Researcher: An arginine at the start of a helix, just past a cysteine-containing loop, marks this site. The target is a beta-lactamase hydrolase-like protein phosphatase-like domain-containing protein from Alphaproteobacteria.

Target sequence: MSDFRFVTESLSVSPQVDPADMARAAAQGFVLVINNRPDGEDPGQPSSASVEAAARAAGMDYLHVPVRGGPTPDQVEIMRAAFEAAGGPVLAFCRSGTRSIVTWSIGQALAGVDRETLVAQGYAAGYDLSGVLPA

Starting nanobody: EVQLLESGGGLVQPGGSLRLSCAASGFDDDYYIPSWVRQAPGKGPEWVSGIYLYWGTTYYADSVKGRFTISRDNSKNTLYLQMNSLRAEDTAVYYCARQSDGRIGGTLDYRGQGTLVTVSS

In silico complex, binder last:
């Protein structure tokens, strides 16, 4: 059972979710699930397709933006646009949640949110963003 | 399983150049700051250089600034350190490293066996 970690009213992040978690995510009010994990990283990893099917069955939208290491500028923009279009809280995941919150935070920094605010939001969610965002 | 393999070390005369490589295999997901660290005989580890993955900004210890260049091949997840104008004090075992995985409590996660650079006449 994955732990949905609050970042802001618009975003929670999680380690790898199971398809069975999607009903719980919908019940908590999430409207979009974003998968930042490439398929096939670990044995037994649920496929993006299986999570998508479960997310849509639970009434949520789904987007697969697989990040390898750090995100590309195109991936940062895809994520930013998805947050703007969602109309409600987003659940993003990868293996540990790190790629998801990193990608989000870069988009926030480019939009002018100050580093101190983003680092504090990351810390409250259990992530150290100080190495992502230059001073 | 993540594996780091440093290569490119050797014996070189003062003023010479070497290029170190770090091949990563089995990296699976976590964001990190690729870095080079060195350890001279009888001394503690010294951070040498790092690169921000998204921004591409490089930074260096004062002792190597202007002589060393860190770079990364984004398509191959391979880290490089170009070392020019080498000096005797650069003699050390060089390691590639990750400084943080973005999680609280994260530290240096991985370090290979290192590659020895010896600068001697």
């Amino acid at each position: 059972m994955s732990d949905f970690r609050f970042v802001t009213e618009s975003l929670s992040v999680s380690p790898q979710v199971d398809p069975a978690d999607m009903a719980r995510a919908a019940a908590q009010g999430f409207v979009l699930v974003i998968n930042n994990r490439p398929d096939g990283e670990d044995p037994g990893q649920p496929s993006s397709a299986s999570v998508e099917a479960a997310a849509r069955a639970a009434g949520m939208d789904y987007l697969h933006v697989p990040v390898r290491g750090g995100p590309t500028p195109d991936q940062v923009e895809i994520m930013r646009a998805a947050f703007e279009a969602a109309g409600g809280p987003v659940l993003a995941f990868c293996r540990s949640g790190t790629r998801s919150i990193v990608t989000w935070s870069i988009g926030q920094a480019l939009a002018g949110v100050d580093r101190e605010t983003l680092v504090a939001q990351g810390y409250a969610a259990g992530y150290d963003l100080s190495g992502v965002l230059p001073a | 399983e993540v594996q780091l393999l440093e290569s490119g070390g050797g014996l070189v005369q003062p003023g010479g150049s070497l290029r170190l490589s770090c091949a990563a295999s089995g990296f699976d997901d976590d964001y990190y700051i690729p870095s080079w660290v060195r350890q001279a005989p009888g001394k503690g580890p010294e951070w040498v250089s790092g690169i921000y993955l998204y921004w591409g900004t490089t930074y260096y210890a004062d002792s190597v600034k202007g002589r060393f260049t860190i770079s990364r091949d984004n398509s191959k997840n391979t880290l490089y350190l170009q070392m020019n104008s080498l000096r005797a004090e650069d003699t050390a075992v060089y390691y590639c490293a990750r400084q943080s995985d973005g999680r609280i409590g994260g530290t240096l996660d991985y370090r290979g066996q290192g590659t020895l650079v010896t600068v001697s006449s």

How do they meet?

Modeller: Every structure and binding effect here is computed rather than measured. Numbering runs sequentially along each chain, not by an antibody scheme. That arginine is Arg99, which meets the binder's CDR1. CDR2 covers a hydrophobic patch around target Ile106, and CDR3 lies against target Tyr127. This design is our initial baseline.

Researcher: What does Tyr59Phe do in CDR2?

Modeller: Predicted binding is essentially unchanged, so the baseline stays. Neither ring makes lasting contact with the target in this pose.

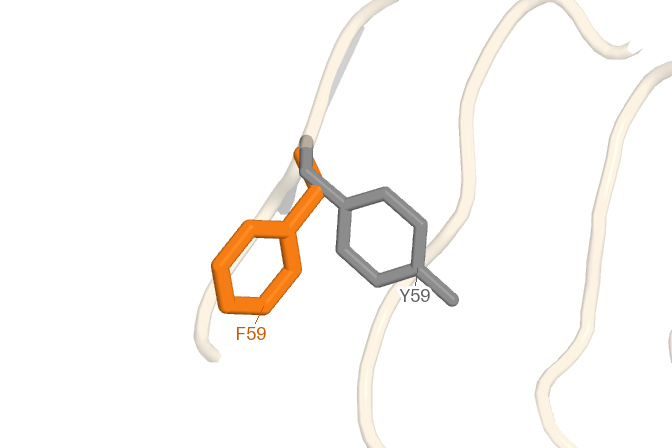
Tyr59Phe, with the old side chain gray and the new orange; target residues, blue in close-ups, are too distant to appear. Throughout, dashed lines are the polar contacts of just the one model drawn; only those that persist from model to model count as bonds in the text.

Researcher: And Asp29Ala in CDR1 with Trp55Leu in CDR2?

Modeller: The predicted effect is negative. Asp29 formed a salt bridge with target Arg95, while Trp55 rested on target Ile106, Leu110 and Pro134. The variant cannot be placed reliably, and either mutation could be responsible.

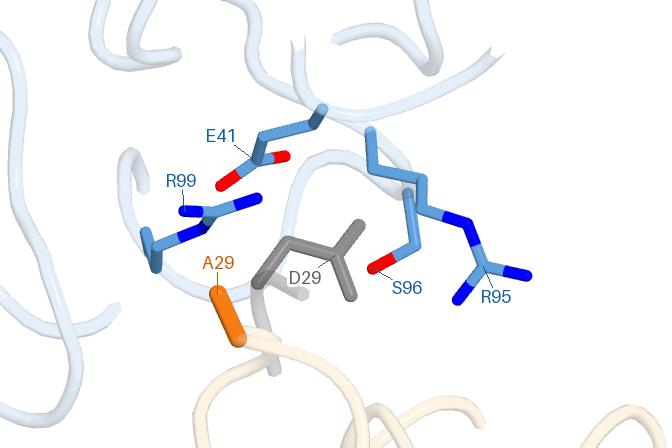
Asp29Ala, with target Glu41, Arg95, Ser96 and Arg99.

Researcher: What about Asp29Thr with Tyr31Ala, both in CDR1?

Modeller: The pair is predicted to be deleterious. It removes the same charge, plus a ring that lay against target Gly70, Pro71, Val102 and Val132. The new pose is uncertain, and the two losses cannot be separated.

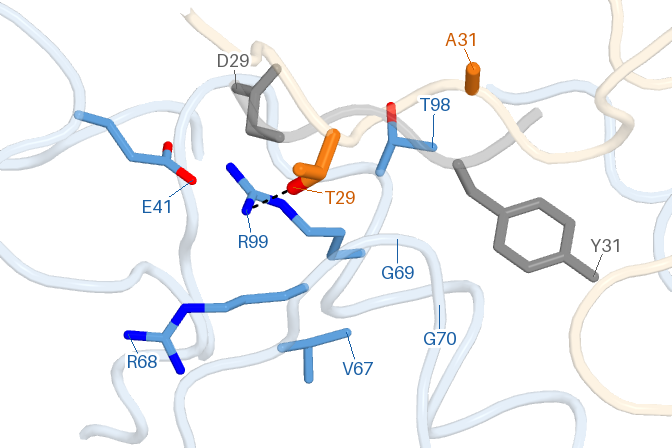
Tyr31Ala and Asp29Thr, with target Glu41, Arg68, Gly70 and Arg99.

Researcher: How does Leu53Trp in CDR2 fare?

Modeller: It is predicted to be neutral and is not kept. Leucine only grazed target Gly70; tryptophan rests on it and hydrogen-bonds to its backbone, without evident benefit.

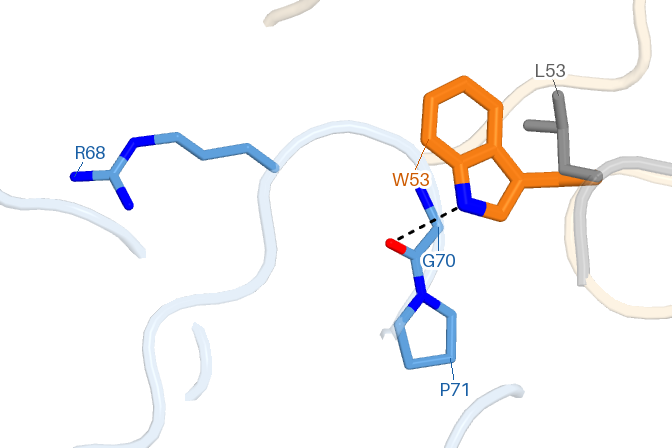
Leu53Trp, with target Arg68, Gly70 and Pro71.

Researcher: And Tyr31Met alone?

Modeller: Predicted binding is weaker, with no dependable pose. Methionine is hydrophobic, but its flexible chain may not replace a flat ring against target Pro71 and Val102.

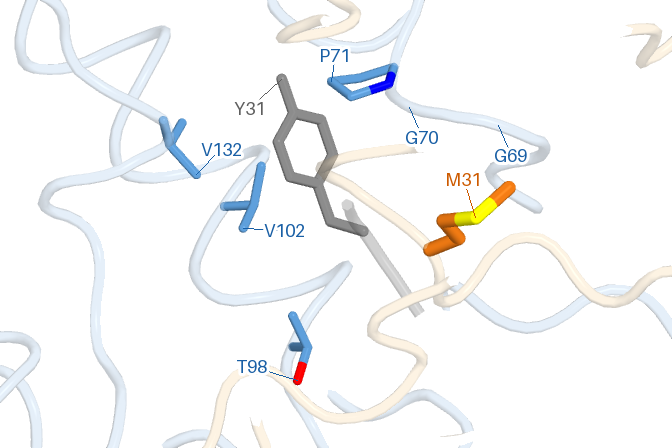
Tyr31Met, with target Gly70, Pro71, Val102 and Val132.

Researcher: What about Tyr31Arg?

Modeller: The modelled interaction gets weaker. Its contacts cannot be assigned confidently, but a charge probably suits tyrosine's largely nonpolar surroundings poorly.

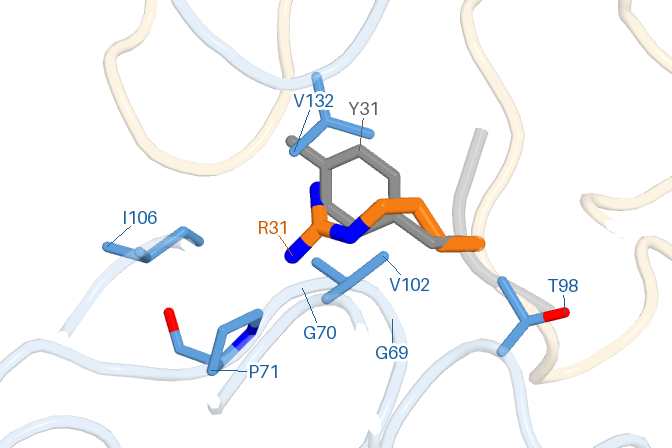
Tyr31Arg, with target Pro71, Val102, Ile106 and Val132.

Researcher: What happens with Tyr52Ser in CDR2?

Modeller: Predicted binding is much stronger, and this variant becomes the baseline. Tyrosine leaned on target Gly131 and Pro134; serine merely brushes Gly131 and Val132, and the binder shifts. Its Asp29 gains a backbone hydrogen bond with target Gly69 and its Asp30 a salt bridge with target Arg99, although its Trp55 loses a hydrogen bond to target Val132. The bulky ring may have obstructed a better overall fit.

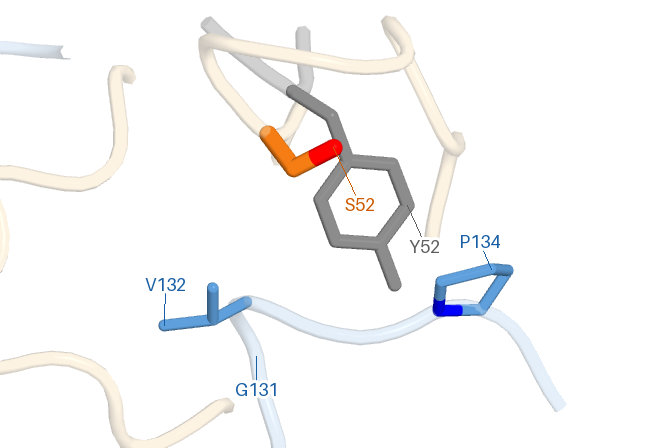
Tyr52Ser, with target Gly131, Val132 and Pro134.

Researcher: On that baseline, what does Trp55Phe do?

Modeller: It is predicted to be neutral, so tryptophan stays. Both rings cover target Ile106, Ala109, Leu110, Leu133 and Pro134, suggesting that the smaller aromatic suffices.

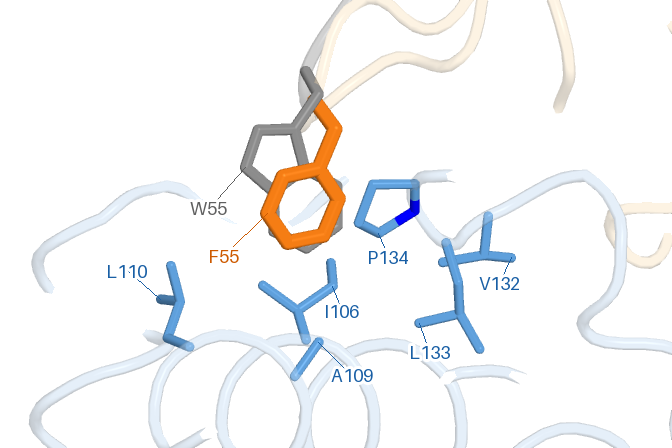
Trp55Phe, with target Ile106, Ala109, Leu110 and Pro134.

Researcher: And Leu53Ala?

Modeller: Predicted binding is greatly reduced. Leucine only skimmed target Gly69 and Gly70, so losing that touch hardly explains the size. Backbone hydrogen bonds also rearrange, and the one from binder Asp29 to target Gly69 disappears. Since tryptophan was tolerated, bulk here may support the binder's loops.

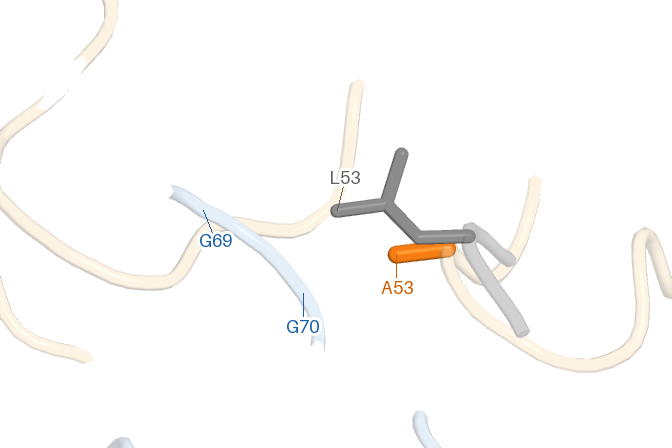
Leu53Ala, with target Gly69 and Gly70.

Researcher: What about Gly102Leu in CDR3?

Modeller: The predicted effect is positive, and the mutation joins Ser52 in the baseline. Glycine's backbone bonded to target Gly131. Leucine's instead hydrogen-bonds to target Thr98 and Asp128, and the residue nestles against Thr98. Similar bonds appeared with Leu53Ala, so the added packing may be what matters.

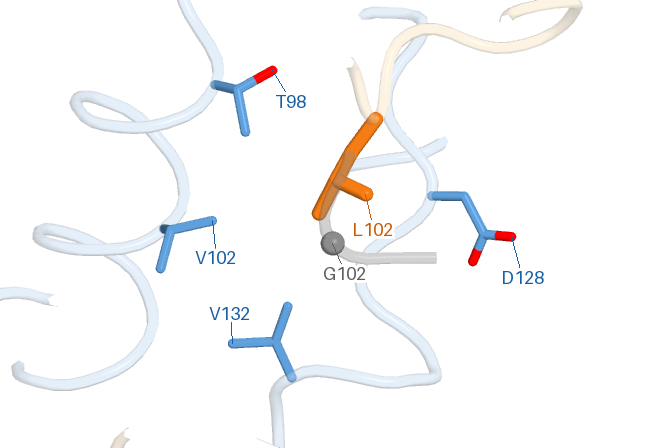
Gly102Leu, with the old binder laid onto the new pose beside target Thr98, Val102, Asp128 and Val132.

Researcher: How does Asp30Tyr in CDR1 compare?

Modeller: The modelled interaction gets far weaker. Aspartate formed salt bridges with target Arg95 and Arg99, whereas tyrosine simply lies against Arg95. A neutral ring apparently cannot replace that charge pairing.

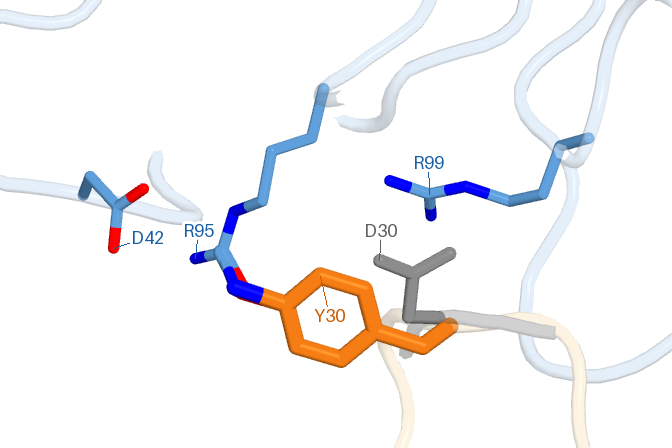
Asp30Tyr, with target Asp42, Arg95 and Arg99.

Researcher: And Tyr31Phe together with Thr57Asn in CDR2?

Modeller: The predicted effect is strongly negative. Tyrosine sat against target Gly69, Gly70, Thr98, Val102 and Val132; phenylalanine keeps only a light touch on the glycines. Binder residue 57 grazes the target's tail before and after. That points toward the missing hydroxyl, though no variant isolates it.

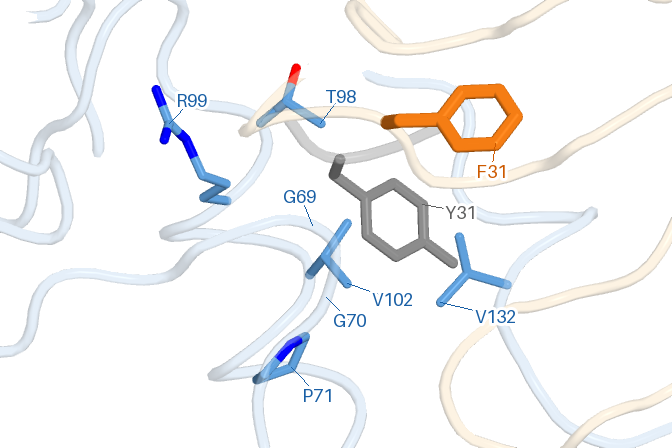
Tyr31Phe, with target Gly69, Gly70, Thr98 and Val102.

Researcher: What does Trp55Met do?

Modeller: Predicted binding is much weaker. Tryptophan covered target Ile106, Ala109, Leu110 and Pro134, while methionine holds no persistent contact. This patch seems to need a broad, rigid ring.

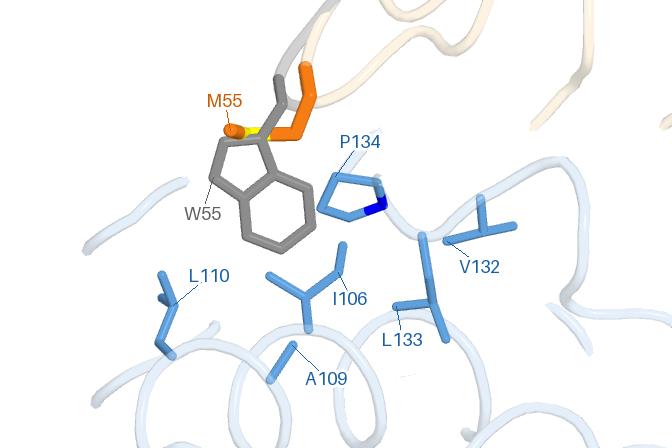
Trp55Met, with target Ile106, Ala109, Leu110 and Pro134.

Researcher: And Tyr31Glu?

Modeller: It is predicted to be highly deleterious. Glutamate keeps none of tyrosine's contacts, and binder Asp29 loses its hydrogen bond to target Arg99. Burying a carboxylate beside the target's valines is probably too costly.

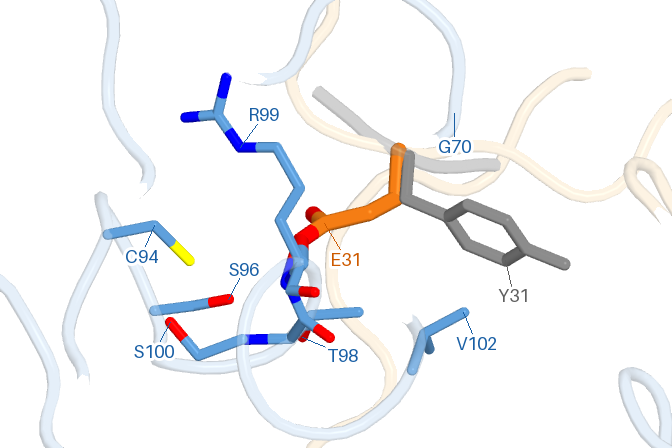
Tyr31Glu, with target Gly70, Thr98, Arg99 and Val102.

Researcher: What about Trp55Phe and Tyr59Phe together?

Modeller: Predicted binding is improved, and both are kept. Phe55 retains tryptophan's contacts and adds target Leu133. Tyr59 reaches the target in this baseline; Phe59 stays against target Gly131 but gives up a hydrogen bond to the Leu133 backbone. Binder Tyr54 gains contact with target Leu110, and binder Thr57 with target Pro134 and Ala135, suggesting a snugger CDR2. Each mutation was neutral alone on an earlier baseline, so the gain may depend on their pairing or on the changed background.

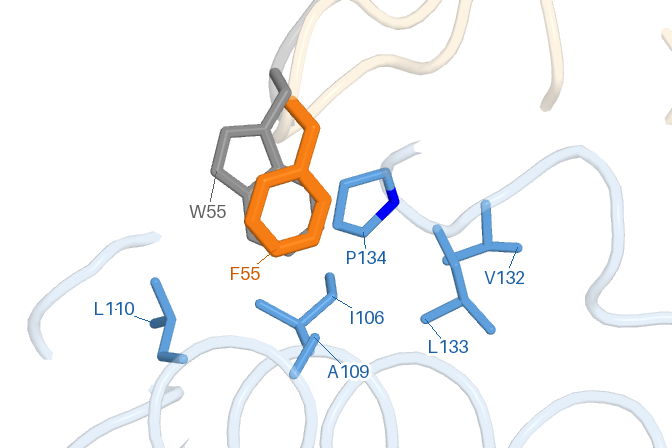
Trp55Phe, with target Ile106, Leu110, Leu133 and Pro134.

Researcher: Which variant ranks best overall?

Modeller: The one carrying Tyr52Ser, Trp55Phe, Tyr59Phe and Gly102Leu. Its predicted binding is far stronger than the starting design's, and its interface is modelled with confidence.

Its sequence: EVQLLESGGGLVQPGGSLRLSCAASGFDDDYYIPSWVRQAPGKGPEWVSGISLYFGTTFYADSVKGRFTISRDNSKNTLYLQMNSLRAEDTAVYYCARQSDLRIGGTLDYRGQGTLVTVSS

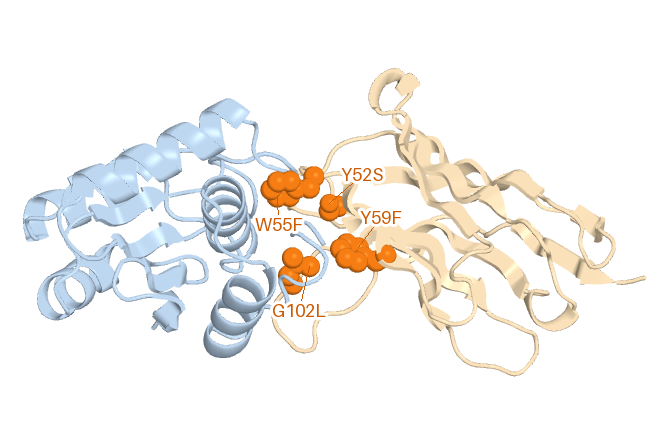
The final complex, with the target pale blue, the binder pale orange and side chains that differ from the start as orange spheres.

Researcher: So what does this target want from a binder?

Modeller: In CDR1, the predictions favor Asp29 and Asp30 facing target Arg68, Arg95 and Arg99, with Tyr31 against target Gly70, Val102 and Val132. In CDR2, they favor aromatics at 54 and 55 over target Ile106 and Leu110, phenylalanine at 59 alongside Phe55, a small residue at 52 and bulk at 53. In CDR3, they favor Leu102 against target Thr98, while the unvaried Arg103 and Ile104 cover target Tyr127. They argue against losing the charge at binder position 30, replacing Tyr31, crowding 52, trimming 53 to alanine, or giving up the ring at 55.